Reading an antibody interface with an SCP2 domain

The starting design is an antibody Fv that sits against helices and a strand of an SCP2 domain-containing protein from Chloroflexota. Nothing here is measured: every structure and every effect on binding is a computed prediction.

Target: MADIVPYLERIRAHFELPETREAFRGFARTIQFIITDLRRNFVLSIAQDGSATLTEETLPQPDITFTTSSDTLAGILDGTVNPQLALITRKLKVSGKMEDLAKLQKLF

Starting design: VH: EVTLKESGPALVKPTQTLTLTCTFSGFSLDNFFLMLGWIRQPPGKALEWLANIFYNDYKLYNPSLKNRLTISKDTSKNQVVLTMTNMDPVDTATYYCARLFVDGYDVWGQGTMVTVSS VL: DIQMTQSPSSLSASVGDRVTITCLASEDLDDDLAWYQQKPGKAPKLLIYAYDNLDSGVPSRFSGSGSGTDYTLTISSLQPEDFATYYCQQFGQLPYTFGGGTKVEIK

A model of the two together, with the target as the first chain:
Amino acid sequence: MADIVPYLERIRAHFELPETREAFRGFARTIQFIITDLRRNFVLSIAQDGSATLTEETLPQPDITFTTSSDTLAGILDGTVNPQLALITRKLKVSGKMEDLAKLQKLF
Amino acid sequence: EVTLKESGPALVKPTQTLTLTCTFSGFSLDNFFLMLGWIRQPPGKALEWLANIFYNDYKLYNPSLKNRLTISKDTSKNQVVLTMTNMDPVDTATYYCARLFVDGYDVWGQGTMVTVSS
Amino acid sequence: DIQMTQSPSSLSASVGDRVTITCLASEDLDDDLAWYQQKPGKAPKLLIYAYDNLDSGVPSRFSGSGSGTDYTLTISSLQPEDFATYYCQQFGQLPYTFGGGTKVEIK
């Protein structure tokens, strides 16, 4: 099991960069991370101005959901797990609109 | 208005290599969550998955056919190509190009019938 | 490979009937199953993804249910245009295998 909070905080902290904030301006979305082995859920909330907050909570209707284990998510973010292989082997599951997911792929 | 269109020969002789092209429009394959793939259906029989390809050239093949299949893409032409070697009459089928978005093949081409006979 | 056993292989029913079609997987799919409709001479059409989510434009008389290894497609009130063959496909494990199909005939 990986301590997933530092990894999710790395994602949130990227939104402090001016180029990231500008790229996500107008992209107000909620992204839920369901961490199956830890039984913990996190939400990254991107605001209209491109800033982001990270909370530990569960939303009934998030815009995007990633469902994965702590080790798989850590491995994807560390570059030791291929995210496409994780997707095709169902170690990573996603839901959301195609265009929203295309924008988020830059975070991996 | 997403479209996929298969093209290739309608008739192939046994032992020949089949080459099928899928031309797509209305979406970009530059998306980790998408694949284009090939699925075939012999007349009156069930569907059989053949191969998929991602934008980054990651490829998946049906293990029962992997020695006969090659999938490739040319993103500048919006094309995905399937090559199948050593064709046999049992390979007679309609061949479909289809787009996989995460949990299902949500867009299909009309299919192209390939008959393998002398 | 995950084997998909689809039943029945064919059925006949009247307009207005409730029809159920089942797929049994040889291993747990964890809800990773889709249903397709195919009419003669046409490509398959996605009906349901992730076992119970209707694809856009699919009539609400279609529904999916199940869990684990057992999944069901239900047509709540059969219509004449529902004459077709129905296929399930699993996405739990490569290769992504299809069921053998269920042919639905209208009486």

Binder residues carry H: for heavy chain or L: for light chain, numbered sequentially along each. Unprefixed residues are the target's.

H:F33 lies against hydrophobic F66, L87, V94 and L101, while H:F101 covers M98 and L101. CDR-H2 meets Q84 and I88. H:D103, L:D30 and L:D32 supply salt bridges to the basic pair R90 and K93. Each variant is built on and compared with the current lead, initially this design.

What does H:F32V/H:F54V/H:R99Y do?

Result: It is predicted to destabilize the complex greatly. H:V32 trades Q84 and Q105 for P83, and H:V54 loses I88, while H:Y99 still meets M98. The valines probably cover too little surface, though the replacements are not separated.

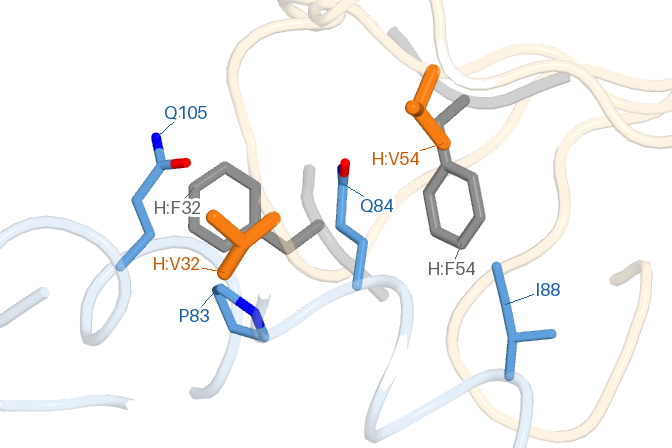
H:F32V and H:F54V near P83, Q84, I88 and Q105, with old side chains gray, new ones orange and target residues blue. The close-ups each come from a single predicted structure, whose polar contacts are dashed; the discussion ignores those that don't recur across predictions.

How does H:L34F/H:N56V/L:F91L fare?

Result: This variant is computed to be very unfavorable. H:F34 leaves M98, H:V56 cannot make asparagine's hydrogen bond to Q84, and L:L91 loses a backbone hydrogen bond to R90. Any of these may contribute.

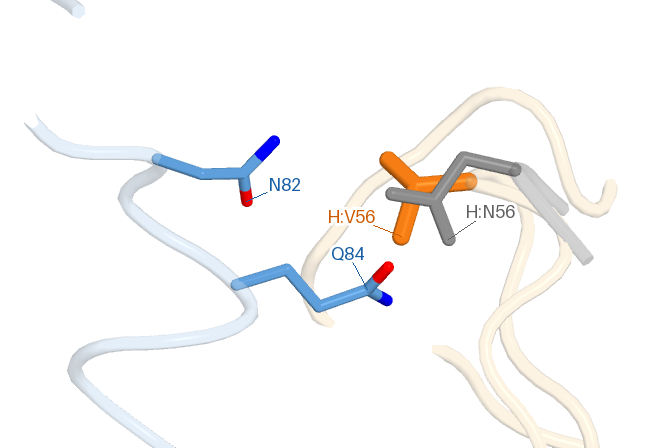
H:N56V near N82 and Q84, with the old binder overlaid on the new pose.

What follows from H:N31T/H:V102L/L:G92R?

Result: The set is computed to be favorable and becomes the current lead. In CDR-H3, the longer H:L102 keeps V94 and reaches L87, though the backbone bond to R90 goes. H:T31 meets Q105, giving up A102 and a hydrogen bond to the M98 backbone. L:R92 brings positive charge close to R90 and K93. Better hydrophobic packing may outweigh that repulsion, but no single replacement can be credited.

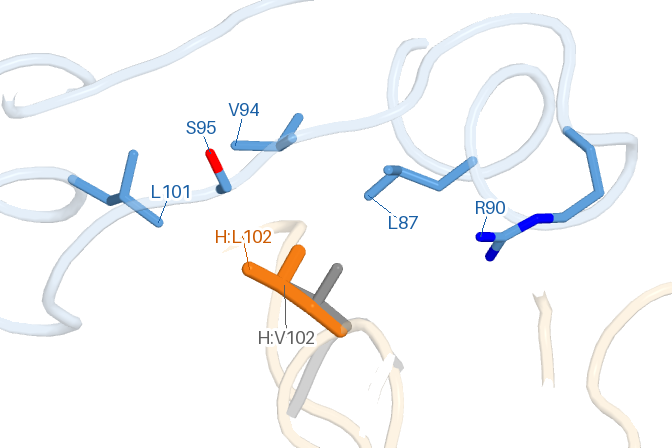
H:V102L among L87, R90, V94 and L101.

What happens with H:F54Q?

Result: It is predicted to destabilize the complex. Glutamine in this CDR-H2 position keeps Q84 but loses I88, as valine did, suggesting that the ring matters for covering that hydrophobic side chain.

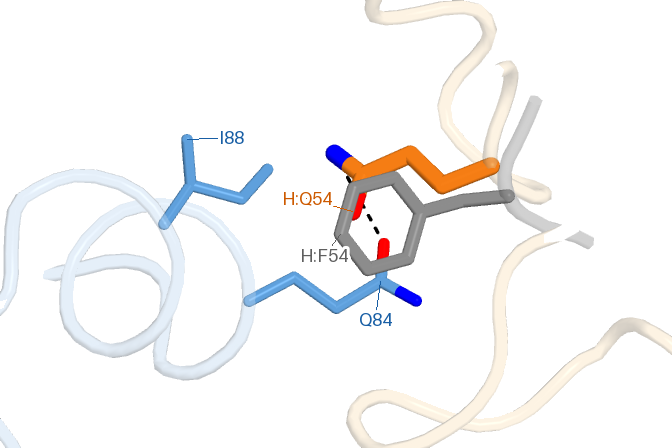
H:F54Q beside Q84 and I88.

What about H:N56S/H:F101T/H:L102F?

Result: Together they are computed to be strongly unfavorable. H:T101 only grazes M98, where phenylalanine covered both M98 and L101. H:F102 moves from L87 and V94 to S95, G96 and L101, while H:S56 remains marginal at Q84. Disrupted CDR-H3 packing is the likely cost.

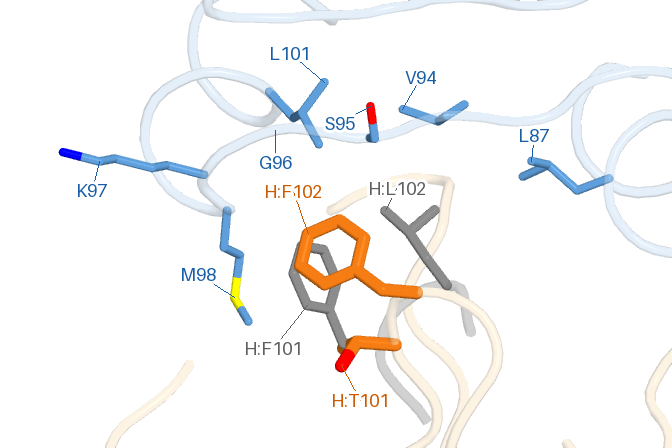
H:L102F and H:F101T near L87, V94, G96, M98 and L101.

How does H:F32I fare?

Result: This CDR-H1 replacement is predicted to stabilize the complex and is carried forward. Isoleucine retains Q84 and Q105, including the backbone hydrogen bond to Q105, and adds P83 and L87. Neighboring H:F33 shifts from M98 and A102 to L87 and V94. The branched chain seems to fit better than a ring while reaching farther than valine.

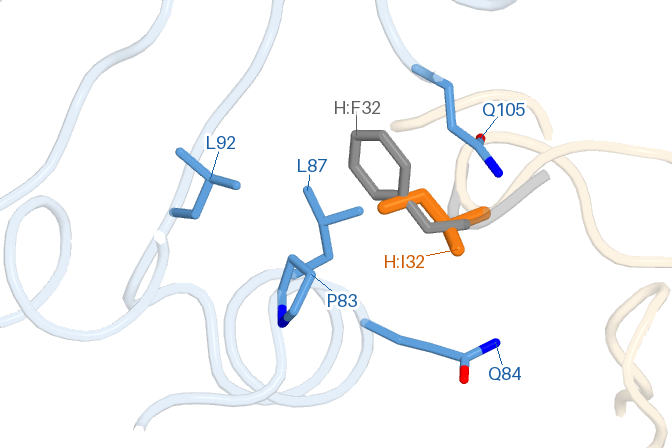
H:F32I among P83, Q84, L87 and Q105.

What does L:D55E do?

Result: It is computed to be neutral, so the current lead stays. Neither acid at this CDR-L2 position makes a lasting target contact.

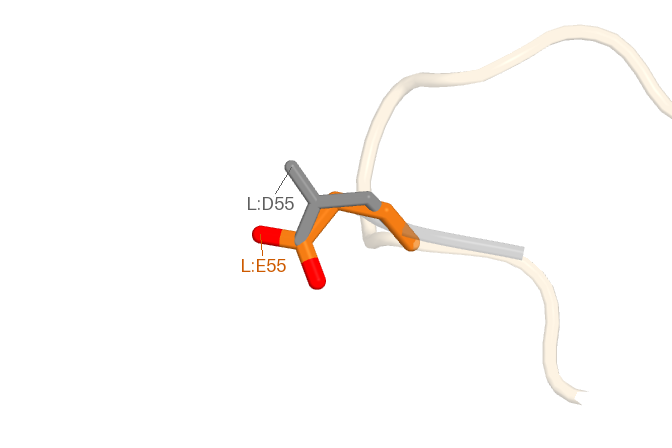
L:D55E, with no target residue near enough to draw.

What follows from H:R99M/H:F101N/H:L102Q?

Result: The combination is predicted to destabilize the complex severely. H:M99 loses M98, and H:N101 merely brushes M98 and leaves L101. H:Q102 exchanges packing against V94 and L101 for hydrogen bonds to R90 and the backbones of L87, L92 and V94. These polar gains apparently cannot repay the lost hydrophobic cover.

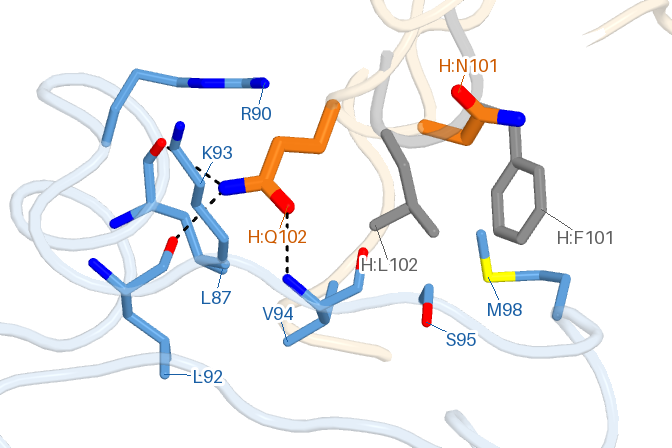
H:L102Q and H:F101N near L87, R90, L92, V94 and M98.

What happens with H:F33L/H:Y58W/L:Y96F?

Result: This set is computed to be highly unfavorable. H:L33 keeps L101 but loses L87 and V94, plausibly the main cost. H:W58 adds L85 to Q84 and I88, and L:F96 drops a faint contact with I88.

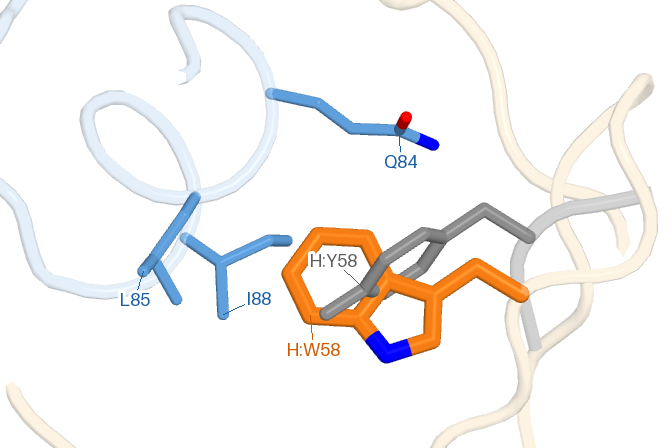
H:Y58W beside Q84, L85 and I88.

What about H:D30N?

Result: Stability is predicted to be essentially unchanged, and the replacement is not kept. Both side chains only skim Q105, so charge at this CDR-H1 position seems unimportant.

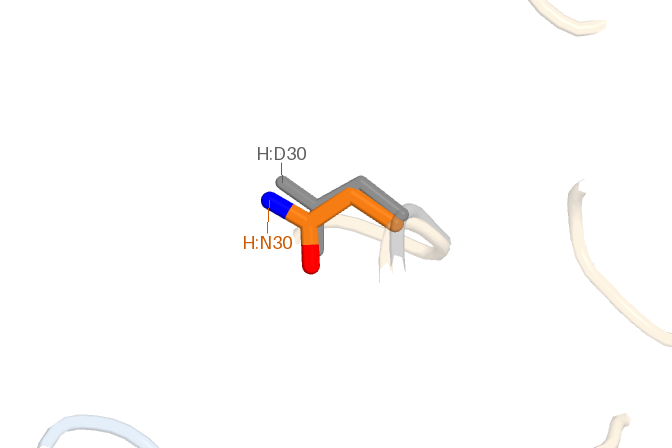
H:D30N, with no target residue within drawing distance.

How does H:Y58L/L:D55E/L:Y96W fare?

Result: The variant is computed to be about neutral and is set aside. H:L58 trades Q84 and I88 for L85, while L:W96 and L:L94 settle against I88. L:E55 stays out of contact. The light chain may make up for what the heavy chain releases.

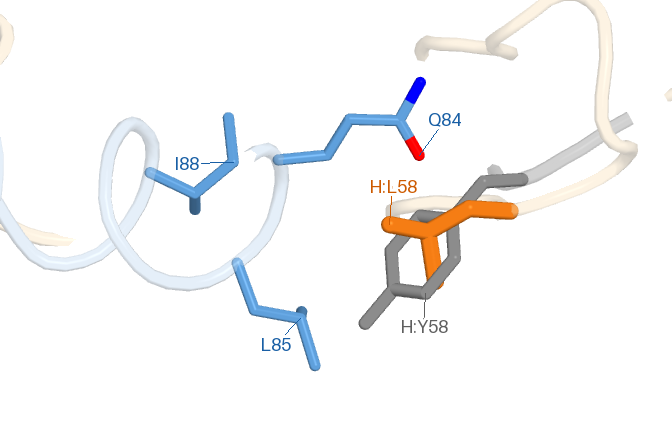
H:Y58L beside Q84, L85 and I88.

What does H:N56D/H:Y58L/L:F91L do?

Result: It is predicted to destabilize the complex. H:D56 hydrogen-bonds to N82 instead of Q84, H:L58 again moves to L85, and L:L91 grazes R90 as phenylalanine did. Elsewhere H:I32 loses Q84 and L87, and the H:D103 salt bridge to R90 breaks, so part of the cost may be indirect.

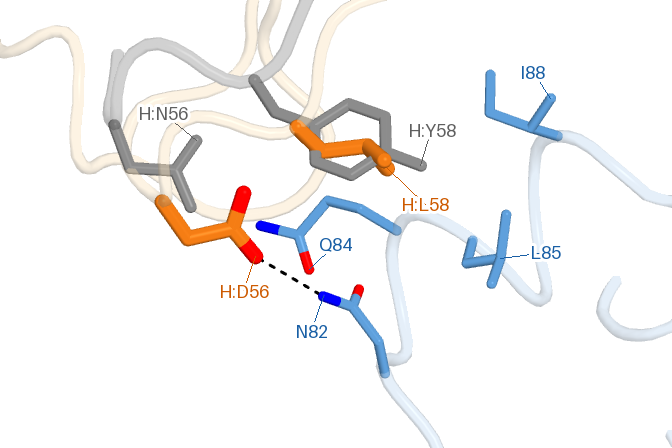
H:Y58L and H:N56D near N82, Q84, L85 and I88.

What follows from H:Y55Q/H:N56T/L:R92D?

Result: These replacements are computed to be unfavorable. H:Q55 loses tyrosine's hydrogen bond to Q105, whereas H:T56 preserves the bond to Q84. L:D92 removes the like charge near K93 but forms no salt bridge. The loss at Q105 may outweigh that relief.

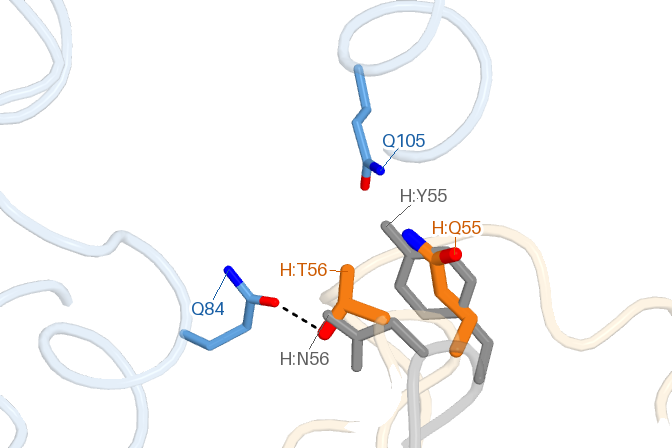
H:N56T and H:Y55Q near Q84 and Q105.

What happens with H:D103Y?

Result: This lone CDR-H3 replacement is predicted to destabilize the complex greatly. The salt bridge to R90 disappears, and tyrosine scarcely reaches V94. The binder shifts, and H:I32 loses L87 and its backbone bond to Q105. The charge pair probably anchors the orientation.

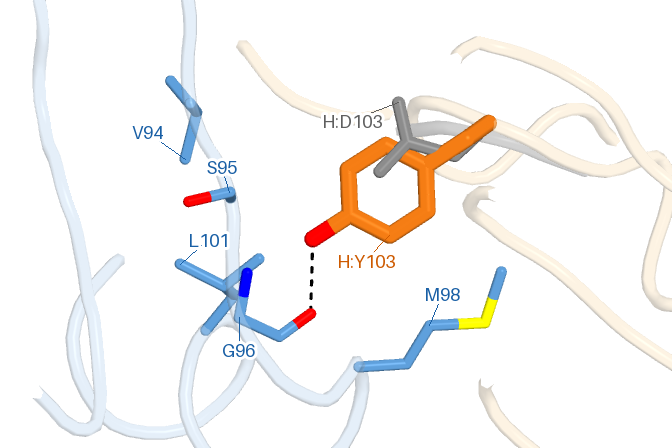
H:D103Y near V94, S95, G96 and M98, with the old binder overlaid on the new pose.

What about H:F33S?

Result: It is computed to be very unfavorable. Small, polar serine gives up the ring's packing against L87, V94 and L101, only brushing L101 and Q105. Together with the leucine variant, this suggests the patch needs a large hydrophobic group from CDR-H1.

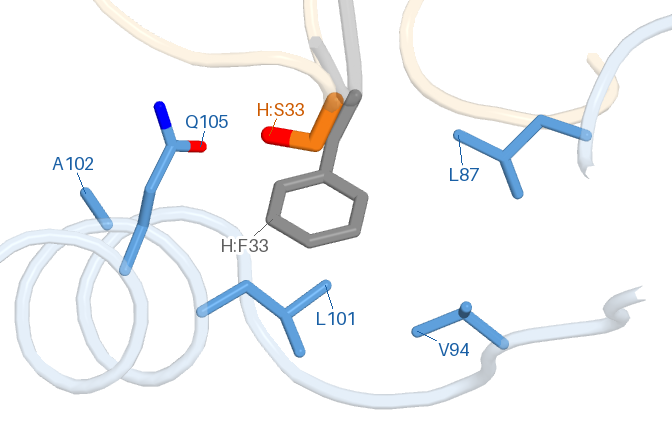
H:F33S among L87, V94, L101 and Q105.

How does H:L29F/H:Y58K/L:F91L fare?

Result: The set is predicted to stabilize the complex and becomes the current lead. H:K58 rests against Q84 and I88 as tyrosine did, presumably through its aliphatic stem. H:F29 stays off the target, and L:L91 remains marginal at R90. These contacts do not explain the gain.

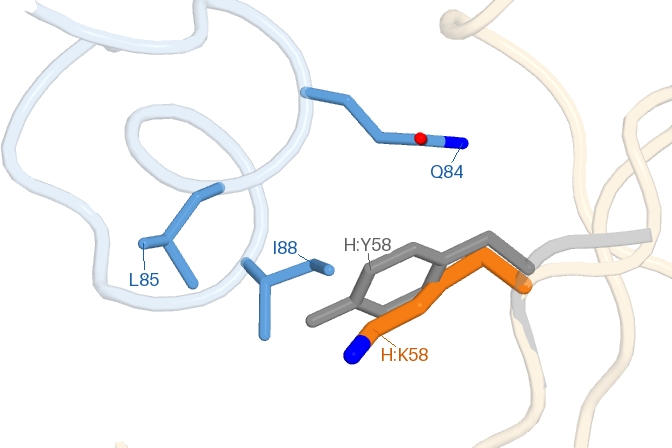
H:Y58K beside Q84, L85 and I88.

The best design overall carries H:L29F/H:N31T/H:F32I/H:Y58K/H:V102L/L:F91L/L:G92R. It is computed to be far more favorable than the start, with a confidently predicted interface.

Final design: VH: EVTLKESGPALVKPTQTLTLTCTFSGFSFDTIFLMLGWIRQPPGKALEWLANIFYNDKKLYNPSLKNRLTISKDTSKNQVVLTMTNMDPVDTATYYCARLFLDGYDVWGQGTMVTVSS VL: DIQMTQSPSSLSASVGDRVTITCLASEDLDDDLAWYQQKPGKAPKLLIYAYDNLDSGVPSRFSGSGSGTDYTLTISSLQPEDFATYYCQQLRQLPYTFGGGTKVEIK

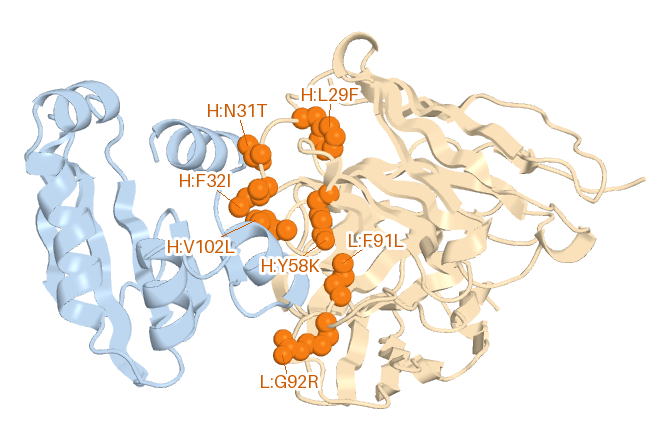
The whole final complex, target pale blue and binder pale orange, with side chains that differ from the start as orange spheres.

For this target, the predictions favor a hydrophobic center: branched H:I32 against P83, Q84 and L87, aromatic H:F33 against L87, V94 and L101, and aromatic H:F54 over I88. They also favor acidic H:D103 paired with R90. Single replacements support each of these choices.

Combined replacements suggest, less firmly, keeping H:F101 over M98 and L101, aliphatic H:L102 at V94, and hydrogen bonds from H:Y55 to Q105 and H:N56 to Q84. Acidic L:D30 and L:D32 complement the basic pair but are never varied. H:D30 and L:D55 tolerate conservative changes. The predictions weigh against shrinking the rings at H:F33, H:F54 and H:F101, exchanging hydrophobic cover for polar groups, and breaking the salt bridge to R90.